User: How can a nanobody grip a site that mixes greasy helical side chains with charged residues and polar loops? It has to cover the hydrophobic parts without stranding polar groups away from water. The target is a Fur family transcriptional regulator from Siphonobacter.

Target sequence: MHSINHRIDAYCMERGIRKSIKRNQVATVLERIHESMDAEQVWLLLKKNHFQISIGAVYQALNWLVEHGFVEKQIQSDRKFIYQLSSSELNTSSVSGNEHSL

Starting nanobody: DVQLVESGGGLVQPGGSLRLSCAYSGSTSNIYEVDWYRQAPGKERELVAGITSLGGLFADSTNYADSVKGRFTISRDSAKNTVYLQMNSLKPEDTAVYYCNAKSIRRGGTYDYWGQGTQVTVSS

Predicted structure:
Amino acid sequence: MHSINHRIDAYCMERGIRKSIKRNQVATVLERIHESMDAEQVWLLLKKNHFQISIGAVYQALNWLVEHGFVEKQIQSDRKFIYQLSSSELNTSSVSGNEHSL
Amino acid sequence: DVQLVESGGGLVQPGGSLRLSCAYSGSTSNIYEVDWYRQAPGKERELVAGITSLGGLFADSTNYADSVKGRFTISRDSAKNTVYLQMNSLKPEDTAVYYCNAKSIRRGGTYDYWGQGTQVTVSS
């Protein structure tokens, strides 16, 4: 059982892609919260946990994660998108279902 | 739906200690923060302490009102679905009903759940 961060790191290593702490932290928020979120909600949770990141960097991280198959993007309304881990990543990350409780 | 039950309140002398517990149950996935609030008679409810947990690479994040820093400590036991407020060096001005509040996130916003409260009285 491997965290989303471990899987992203392995993916990047296999393909010679440079790692990004910002991508990993965004993915961790999506793994922790078992719900679709918009980018502002992800940004809020990162800030509450003292991770300094601009909203623009959150969008860049989310776009990369979508492009590389880790995150699914859906339309919530005309001009709003919501994000969650892809179904393959959800099945791998959340075996017990209790890891998302405080 | 989330249910919150506070316990551990009571009467204590100034300088004494109490430990409050907030047990949460029900649909507890997506709870990312549990806070303690208090309300004294004739006053507005105020935040006392909070704990946020994202798991993974993130350590728990705690925050405190200035009036309680150094005297109160918030902590959690996730195996028991319980958050604690250790209150030391209690003062008469800490007298209030203490409420537990849980925050969850879902599509469409943040949602709050409240307990019924537990009375803390600090008096000679």

Expert: Shape and hydrogen bonding have to be satisfied together. Every structure and outcome here is computed, not measured. Numbering runs sequentially along each chain, not by an antibody scheme. Mutations are always in the binder, and each step is compared with the parent sequence, the best design so far.

User: Should I prioritize T52G, G56I and I105F together? In CDR2, T52 grazes target K48 and N49, and G56 grazes target T28. In CDR3, I105 packs against target I33, M37 and Q41.

Expert: No, predicted binding falls, and the parent stays. No reliable pose emerges. Phenylalanine may be too bulky for that patch, but either CDR2 mutation could also be responsible.

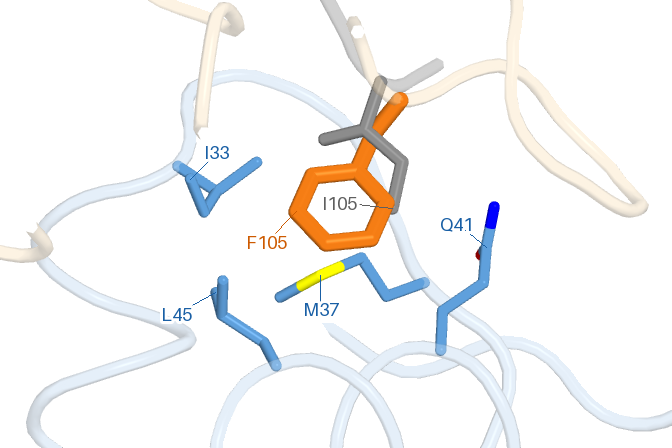
I105F with target I33, M37, Q41 and L45; close-ups show old side chains gray, new ones orange and target residues blue. Each close-up shows one of several predicted models, with close polar atoms joined by dashes; the description keeps to bonds found in a majority of the models.

User: Are S29D, I51L and F58L likely to hurt? S29 in CDR1 skims target H100. In CDR2, I51 skims target L102, while F58 rests on target Q25, T28, L46 and N49.

Expert: No, the predicted interaction stays about the same, so none is kept. L58 reaches only target Q25 and L46, but L51 packs on target L102 and the D29 backbone bonds to target R32. Gains and losses may cancel.

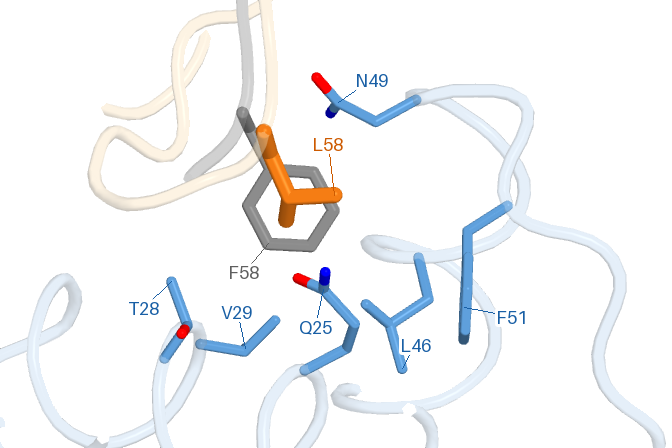
F58L with target Q25, T28, L46 and N49.

User: Is complex formation favoured by T28Y, I31T and I105N? In CDR1, T28 brushes target S101 and the I31 backbone bonds to target R32. I105 sits on target I33, M37 and Q41.

Expert: It is predicted to be disfavoured, and the mutations are dropped. The complex cannot be placed confidently. Asparagine plausibly suits the greasy target I33 and M37 poorly, though its effect is not isolated.

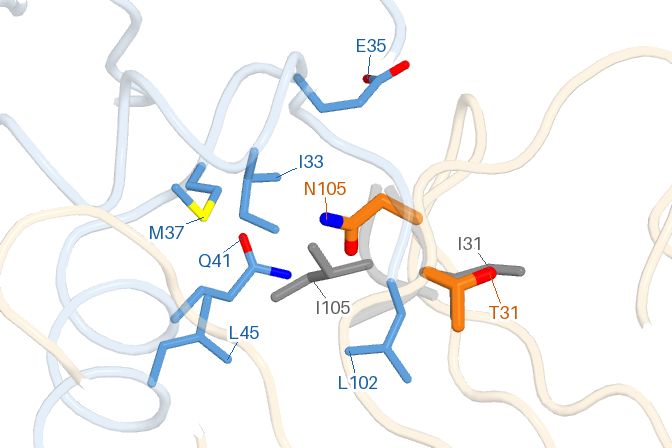
I105N and I31T overlaid on the parent's pose, with target I33, M37, Q41 and L102.

User: Characterise S53N with G108A. S53 in CDR2 touches target L102 and bonds through its backbone to target R32. G108 in CDR3 hardly reaches target Q76.

Expert: Neutral: modelled binding is about the same, and the parent stands. Neither new residue holds a steady contact, suggesting that these positions contribute little in this design.

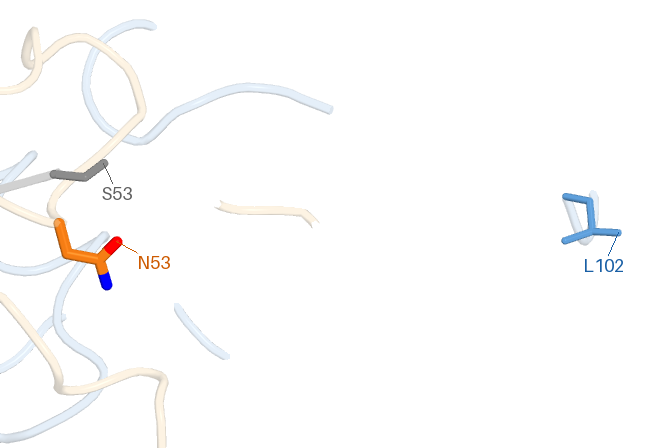
S53N beside target L102.

User: Is binding diminished by T52W, S53V and I105N? The old residues lie by target K48 and N49, target R32 and L102, and the target I33 patch, respectively.

Expert: Yes, it is predicted to be diminished, so these are set aside. There is no dependable pose. Suspicion returns to I105N, although tryptophan could also crowd position 52.

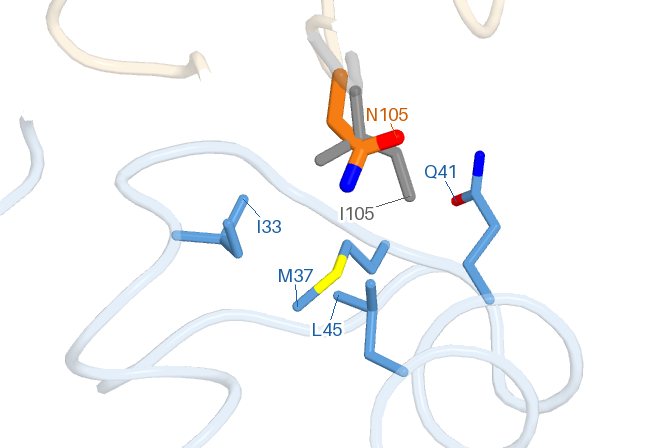
I105N overlaid on the parent's pose, with target I33, M37, Q41 and L45.

User: Claim: a variant with S29D, T52D and L54N binds about as well as the parent. S29 and T52 make only glancing contacts, while L54 in CDR2 packs against target R32, L45 and N49. True or false?

Expert: False; it is predicted to bind worse and is discarded. Its pose is uncertain. S29D was tolerated earlier, so the likelier cause is the added polarity in CDR2, especially losing a leucine against target L45.

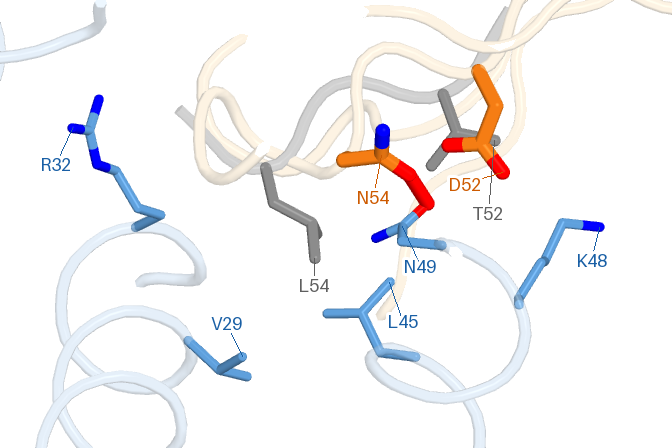
L54N and T52D with target R32, L45, K48 and N49.

User: Should I prioritize S29P with T110N? S29 lies lightly against target H100, and T110 in CDR3 has no lasting contact.

Expert: Yes, predicted binding rises, and this becomes the parent sequence. N110 hydrogen-bonds to target Q41, and the P29 backbone to target S101. The amide may anchor CDR3 while proline stiffens CDR1, but their shares cannot be separated.

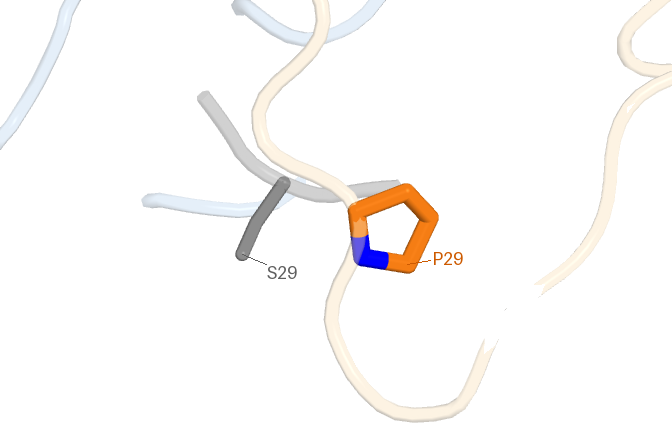
S29P, with the old binder overlaid on the new pose and no target residue near enough to draw.

User: Are I51R, G108N and N110L likely to hurt? I51 grazes target L102. G108 now makes backbone hydrogen bonds to the target's S36 backbone and Q41, and N110 also bonds to target Q41.

Expert: Yes, the predicted loss is large, and the parent stays. No credible pose forms. Leucine cannot replace the amide's hydrogen bond, and a side chain at 108 may disturb the close backbone approach. Arginine at 51 could add to the damage.

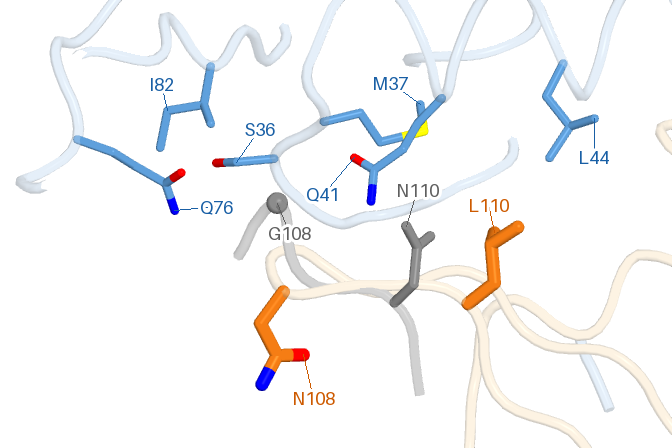
G108N and N110L with target S36, M37, Q41 and Q76.

User: Is complex formation favoured by I31Y, L57N and G108H? I31 packs on target L102, L57 in CDR2 skims target N5 and R32, and G108 bonds to target S36 and Q41.

Expert: It is strongly disfavoured in the prediction, so nothing carries forward. The pose is unresolved even with N110 intact. Crowding at 108 is one candidate; alanine was tolerated there, but it is small and was tried before those bonds appeared.

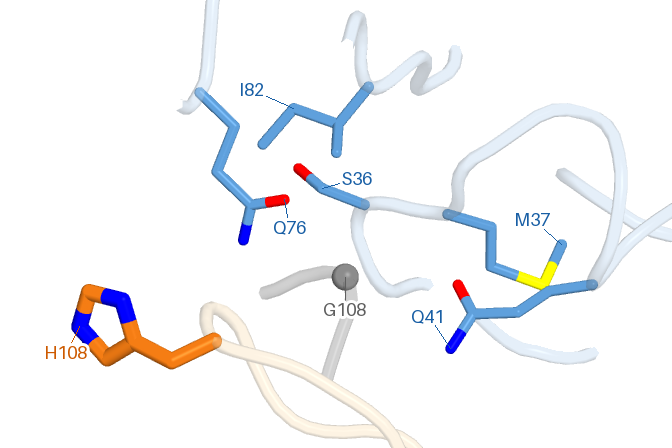
G108H overlaid on the parent's pose, with target S36, M37, Q41 and Q76.

User: Characterise V34P alone. V34, in CDR1, packs on target L102.

Expert: Unfavourable: predicted binding suffers, and valine stays. Proline makes no steady contact, and binder Y24 and S53 also lose target L102, despite a new bond from binder N30 to the target I33 backbone. Lacking a backbone NH, proline probably distorts the surface that holds the target's tail.

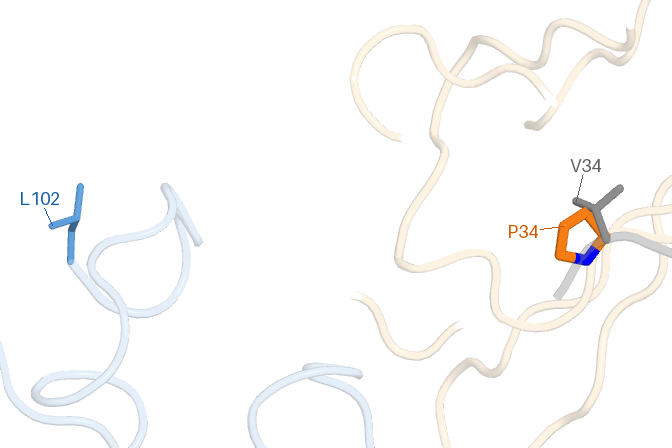
V34P beside target L102.

User: Is binding diminished by G108L with N110L? Both old residues bond to target Q41, and G108 also to target S36.

Expert: Yes, sharply in the prediction, and the pair is rejected. No trustworthy pose remains. Changing just these two positions is enough, which suggests that this polar edge needs hydrogen bonds more than hydrophobic bulk.

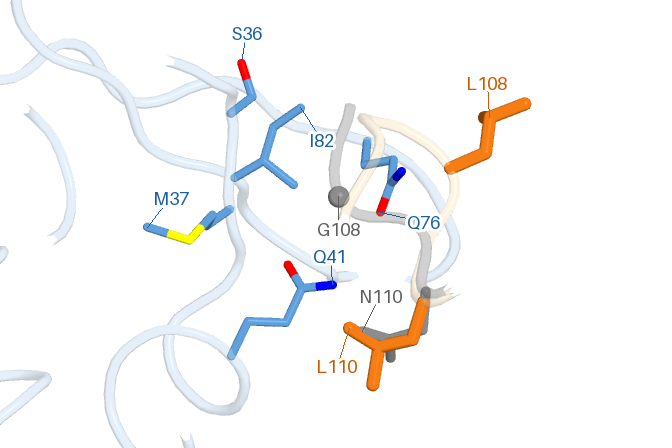
G108L and N110L overlaid on the parent's pose, with target S36, M37 and Q41.

User: Claim: L54I, G108L and N110L together match the parent. L54 now rests on target I33, L45 and N49, and the other two bond to target Q41. True or false?

Expert: False; modelled binding is far worse, and the parent is unchanged. Again no pose is convincing. The CDR3 pair does this by itself, so we learn only that L54I does not rescue it.

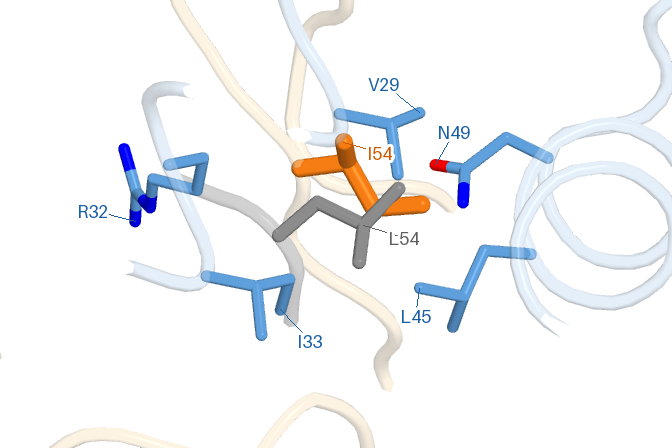
L54I with target R32, I33, L45 and N49.

User: Should I prioritize N30K? N30, in CDR1, hydrogen-bonds to target E35.

Expert: Yes, predicted binding rises, and K30 joins the parent sequence. It bonds to the target R32 backbone and packs on target R32, I33 and S101. Binder I31 and L54 also gain backbone hydrogen bonds. Lysine's long reach apparently outweighs having its charge near that of target R32.

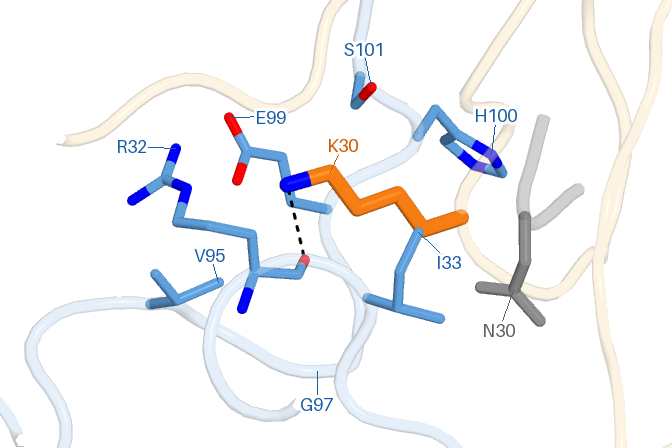
N30K with target R32, I33, H100 and S101.

User: Are Y32M, R107K and N110T likely to hurt? Y32 in CDR1 packs on target I33 and L45. In CDR3, the R107 backbone bonds to target E35 and Q76, and N110 bonds to target Q41.

Expert: Yes, a large drop is predicted, so none is retained. The pose becomes unreliable. Threonine may be too short to reach target Q41, and methionine lacks the flat ring, but no single cause is established.

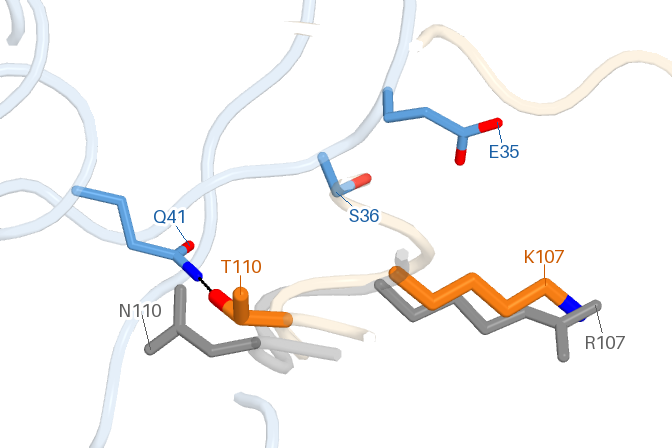
R107K and N110T with target E35, S36 and Q41.

User: Is complex formation favoured by V34I, T52V and L57I? V34 contacts target L102, T52 brushes target K48, N49 and L102, and L57 brushes target N5.

Expert: It is predicted to be favoured, and all three enter the parent sequence. I34 keeps target L102, V52 packs on target K48, and I57 on target T28, though a few CDR1 contacts go. These modest changes probably refine the fit. Unlike the glycine, tryptophan and aspartate tried at 52, valine preserves threonine's shape.

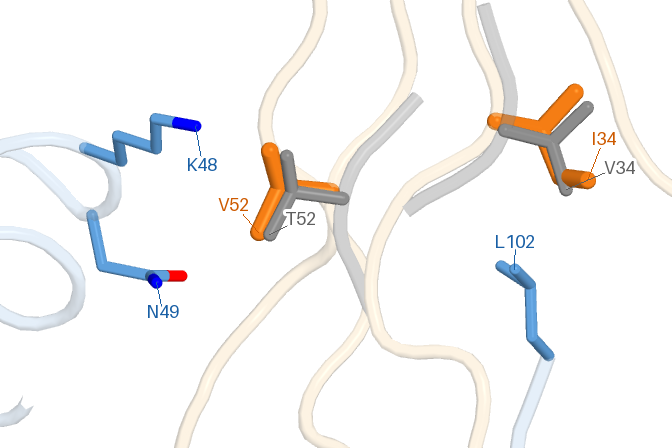
T52V and V34I with target K48, N49 and L102.

User: Characterise Y32N with F58Y. Y32 lies on target I33 and L45, and F58 now contacts target T28, V29, L46, N49 and F51.

Expert: Very unfavourable: predicted binding drops steeply, and both are left behind. N32 only grazes its neighbours, while Y58 packs on just target T28 and R32. The added hydroxyl may keep the ring off the hydrophobic patch. A few contacts gained elsewhere evidently do not compensate for two weakened anchors.

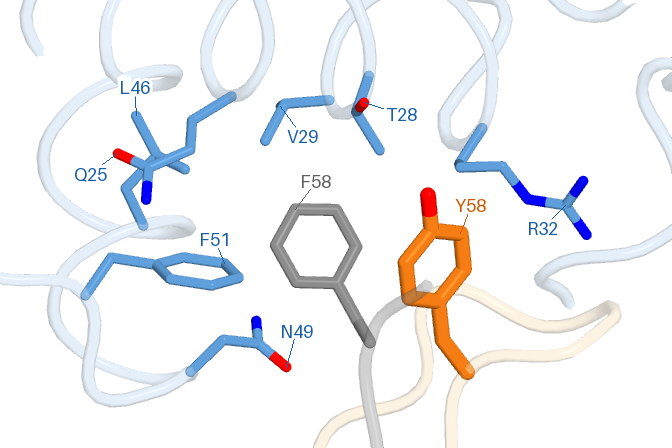
F58Y with target T28, V29, R32, L46 and F51.

User: Is binding diminished by G26L, P29V and S104T? In CDR1, G26 and P29 skim target E99. S104 in CDR3 has no steady partner.

Expert: No, it is predicted to be enhanced, giving a new parent sequence. Binder V29 packs on target E35, and framework R76 and S78 gain bonds to the target L102 backbone. L26 and T104 make no stable contact, so any contribution from them is presumably indirect.

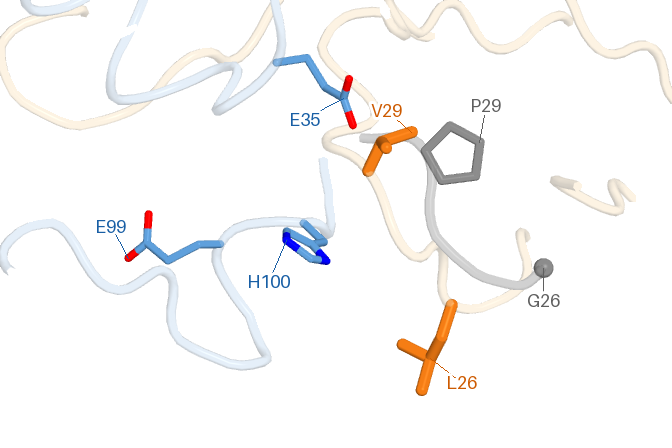
P29V and G26L with target E35, E99 and H100.

User: Claim: I31L with Y32F binds about as well as the parent. I31 pairs backbones with target H100 and packs on target L102, while Y32 covers target I33 and L45. True or false?

Expert: False; predicted binding is worse, and neither is adopted. F32 keeps the same partners. L31 retains the backbone bond but packs on target S101 in place of L102. That shift or the missing hydroxyl might matter; the contacts do not settle it.

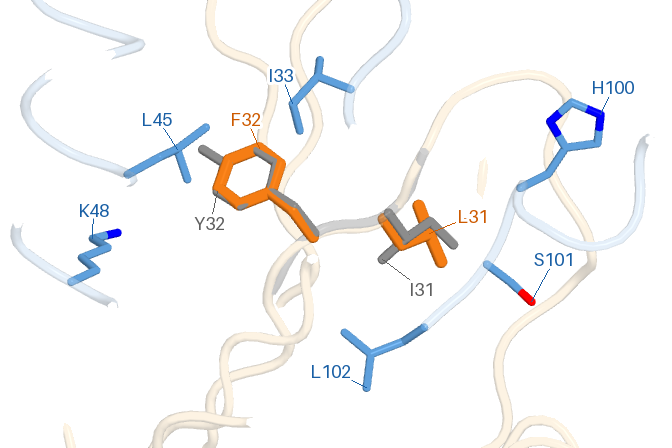
Y32F and I31L with target I33, L45, H100, S101 and L102.

User: Should I prioritize E33D? Binder E33, in CDR1, forms a salt bridge with target K48.

Expert: No, predicted binding falls, so glutamate stays. D33 keeps the salt bridge, and binder N110 even gains packing on target Q41. The contacts do not explain the loss, though the shorter side chain may strain the pairing.

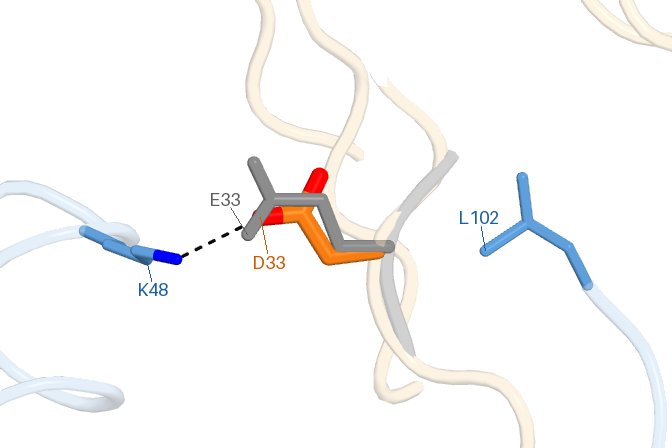
E33D with target K48 and L102.

User: Which design is best overall, and what does this target want?

Expert: The best carries G26L, S29V, N30K, V34I, T52V, L57I, S104T and T110N. It has a confidently modelled interface and is predicted to bind far better than the start.

Final nanobody: DVQLVESGGGLVQPGGSLRLSCAYSLSTVKIYEIDWYRQAPGKERELVAGIVSLGGIFADSTNYADSVKGRFTISRDSAKNTVYLQMNSLKPEDTAVYYCNAKTIRRGGNYDYWGQGTQVTVSS

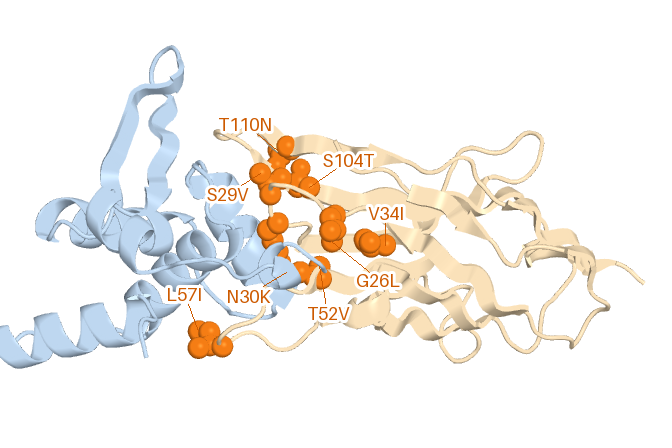
The final complex, with the target pale blue, the binder pale orange and side chains that differ from the start as orange spheres.

The predictions favour a hydrophobic centre: binder Y32, L54 and I105 around target I33, L45 and M37, with F58 against target V29, L46 and F51. At the polar edge, they favour glycine at 108 and asparagine at 110, bonding to target S36 and Q41. Target K48 is best met by glutamate at 33, with valine at 52 alongside. The target's tail, H100 to L102, is held by binder I31, I34, the long lysine at 30 and framework Y24, R76 and S78.

They argue against proline at 34, shortening the acid at 33, bulk at 108 combined with losing the amide at 110, and polar replacements in the hydrophobic centre. Only the preferences at 30, 33 and 34 rest on single mutations; the others are inferred from combinations.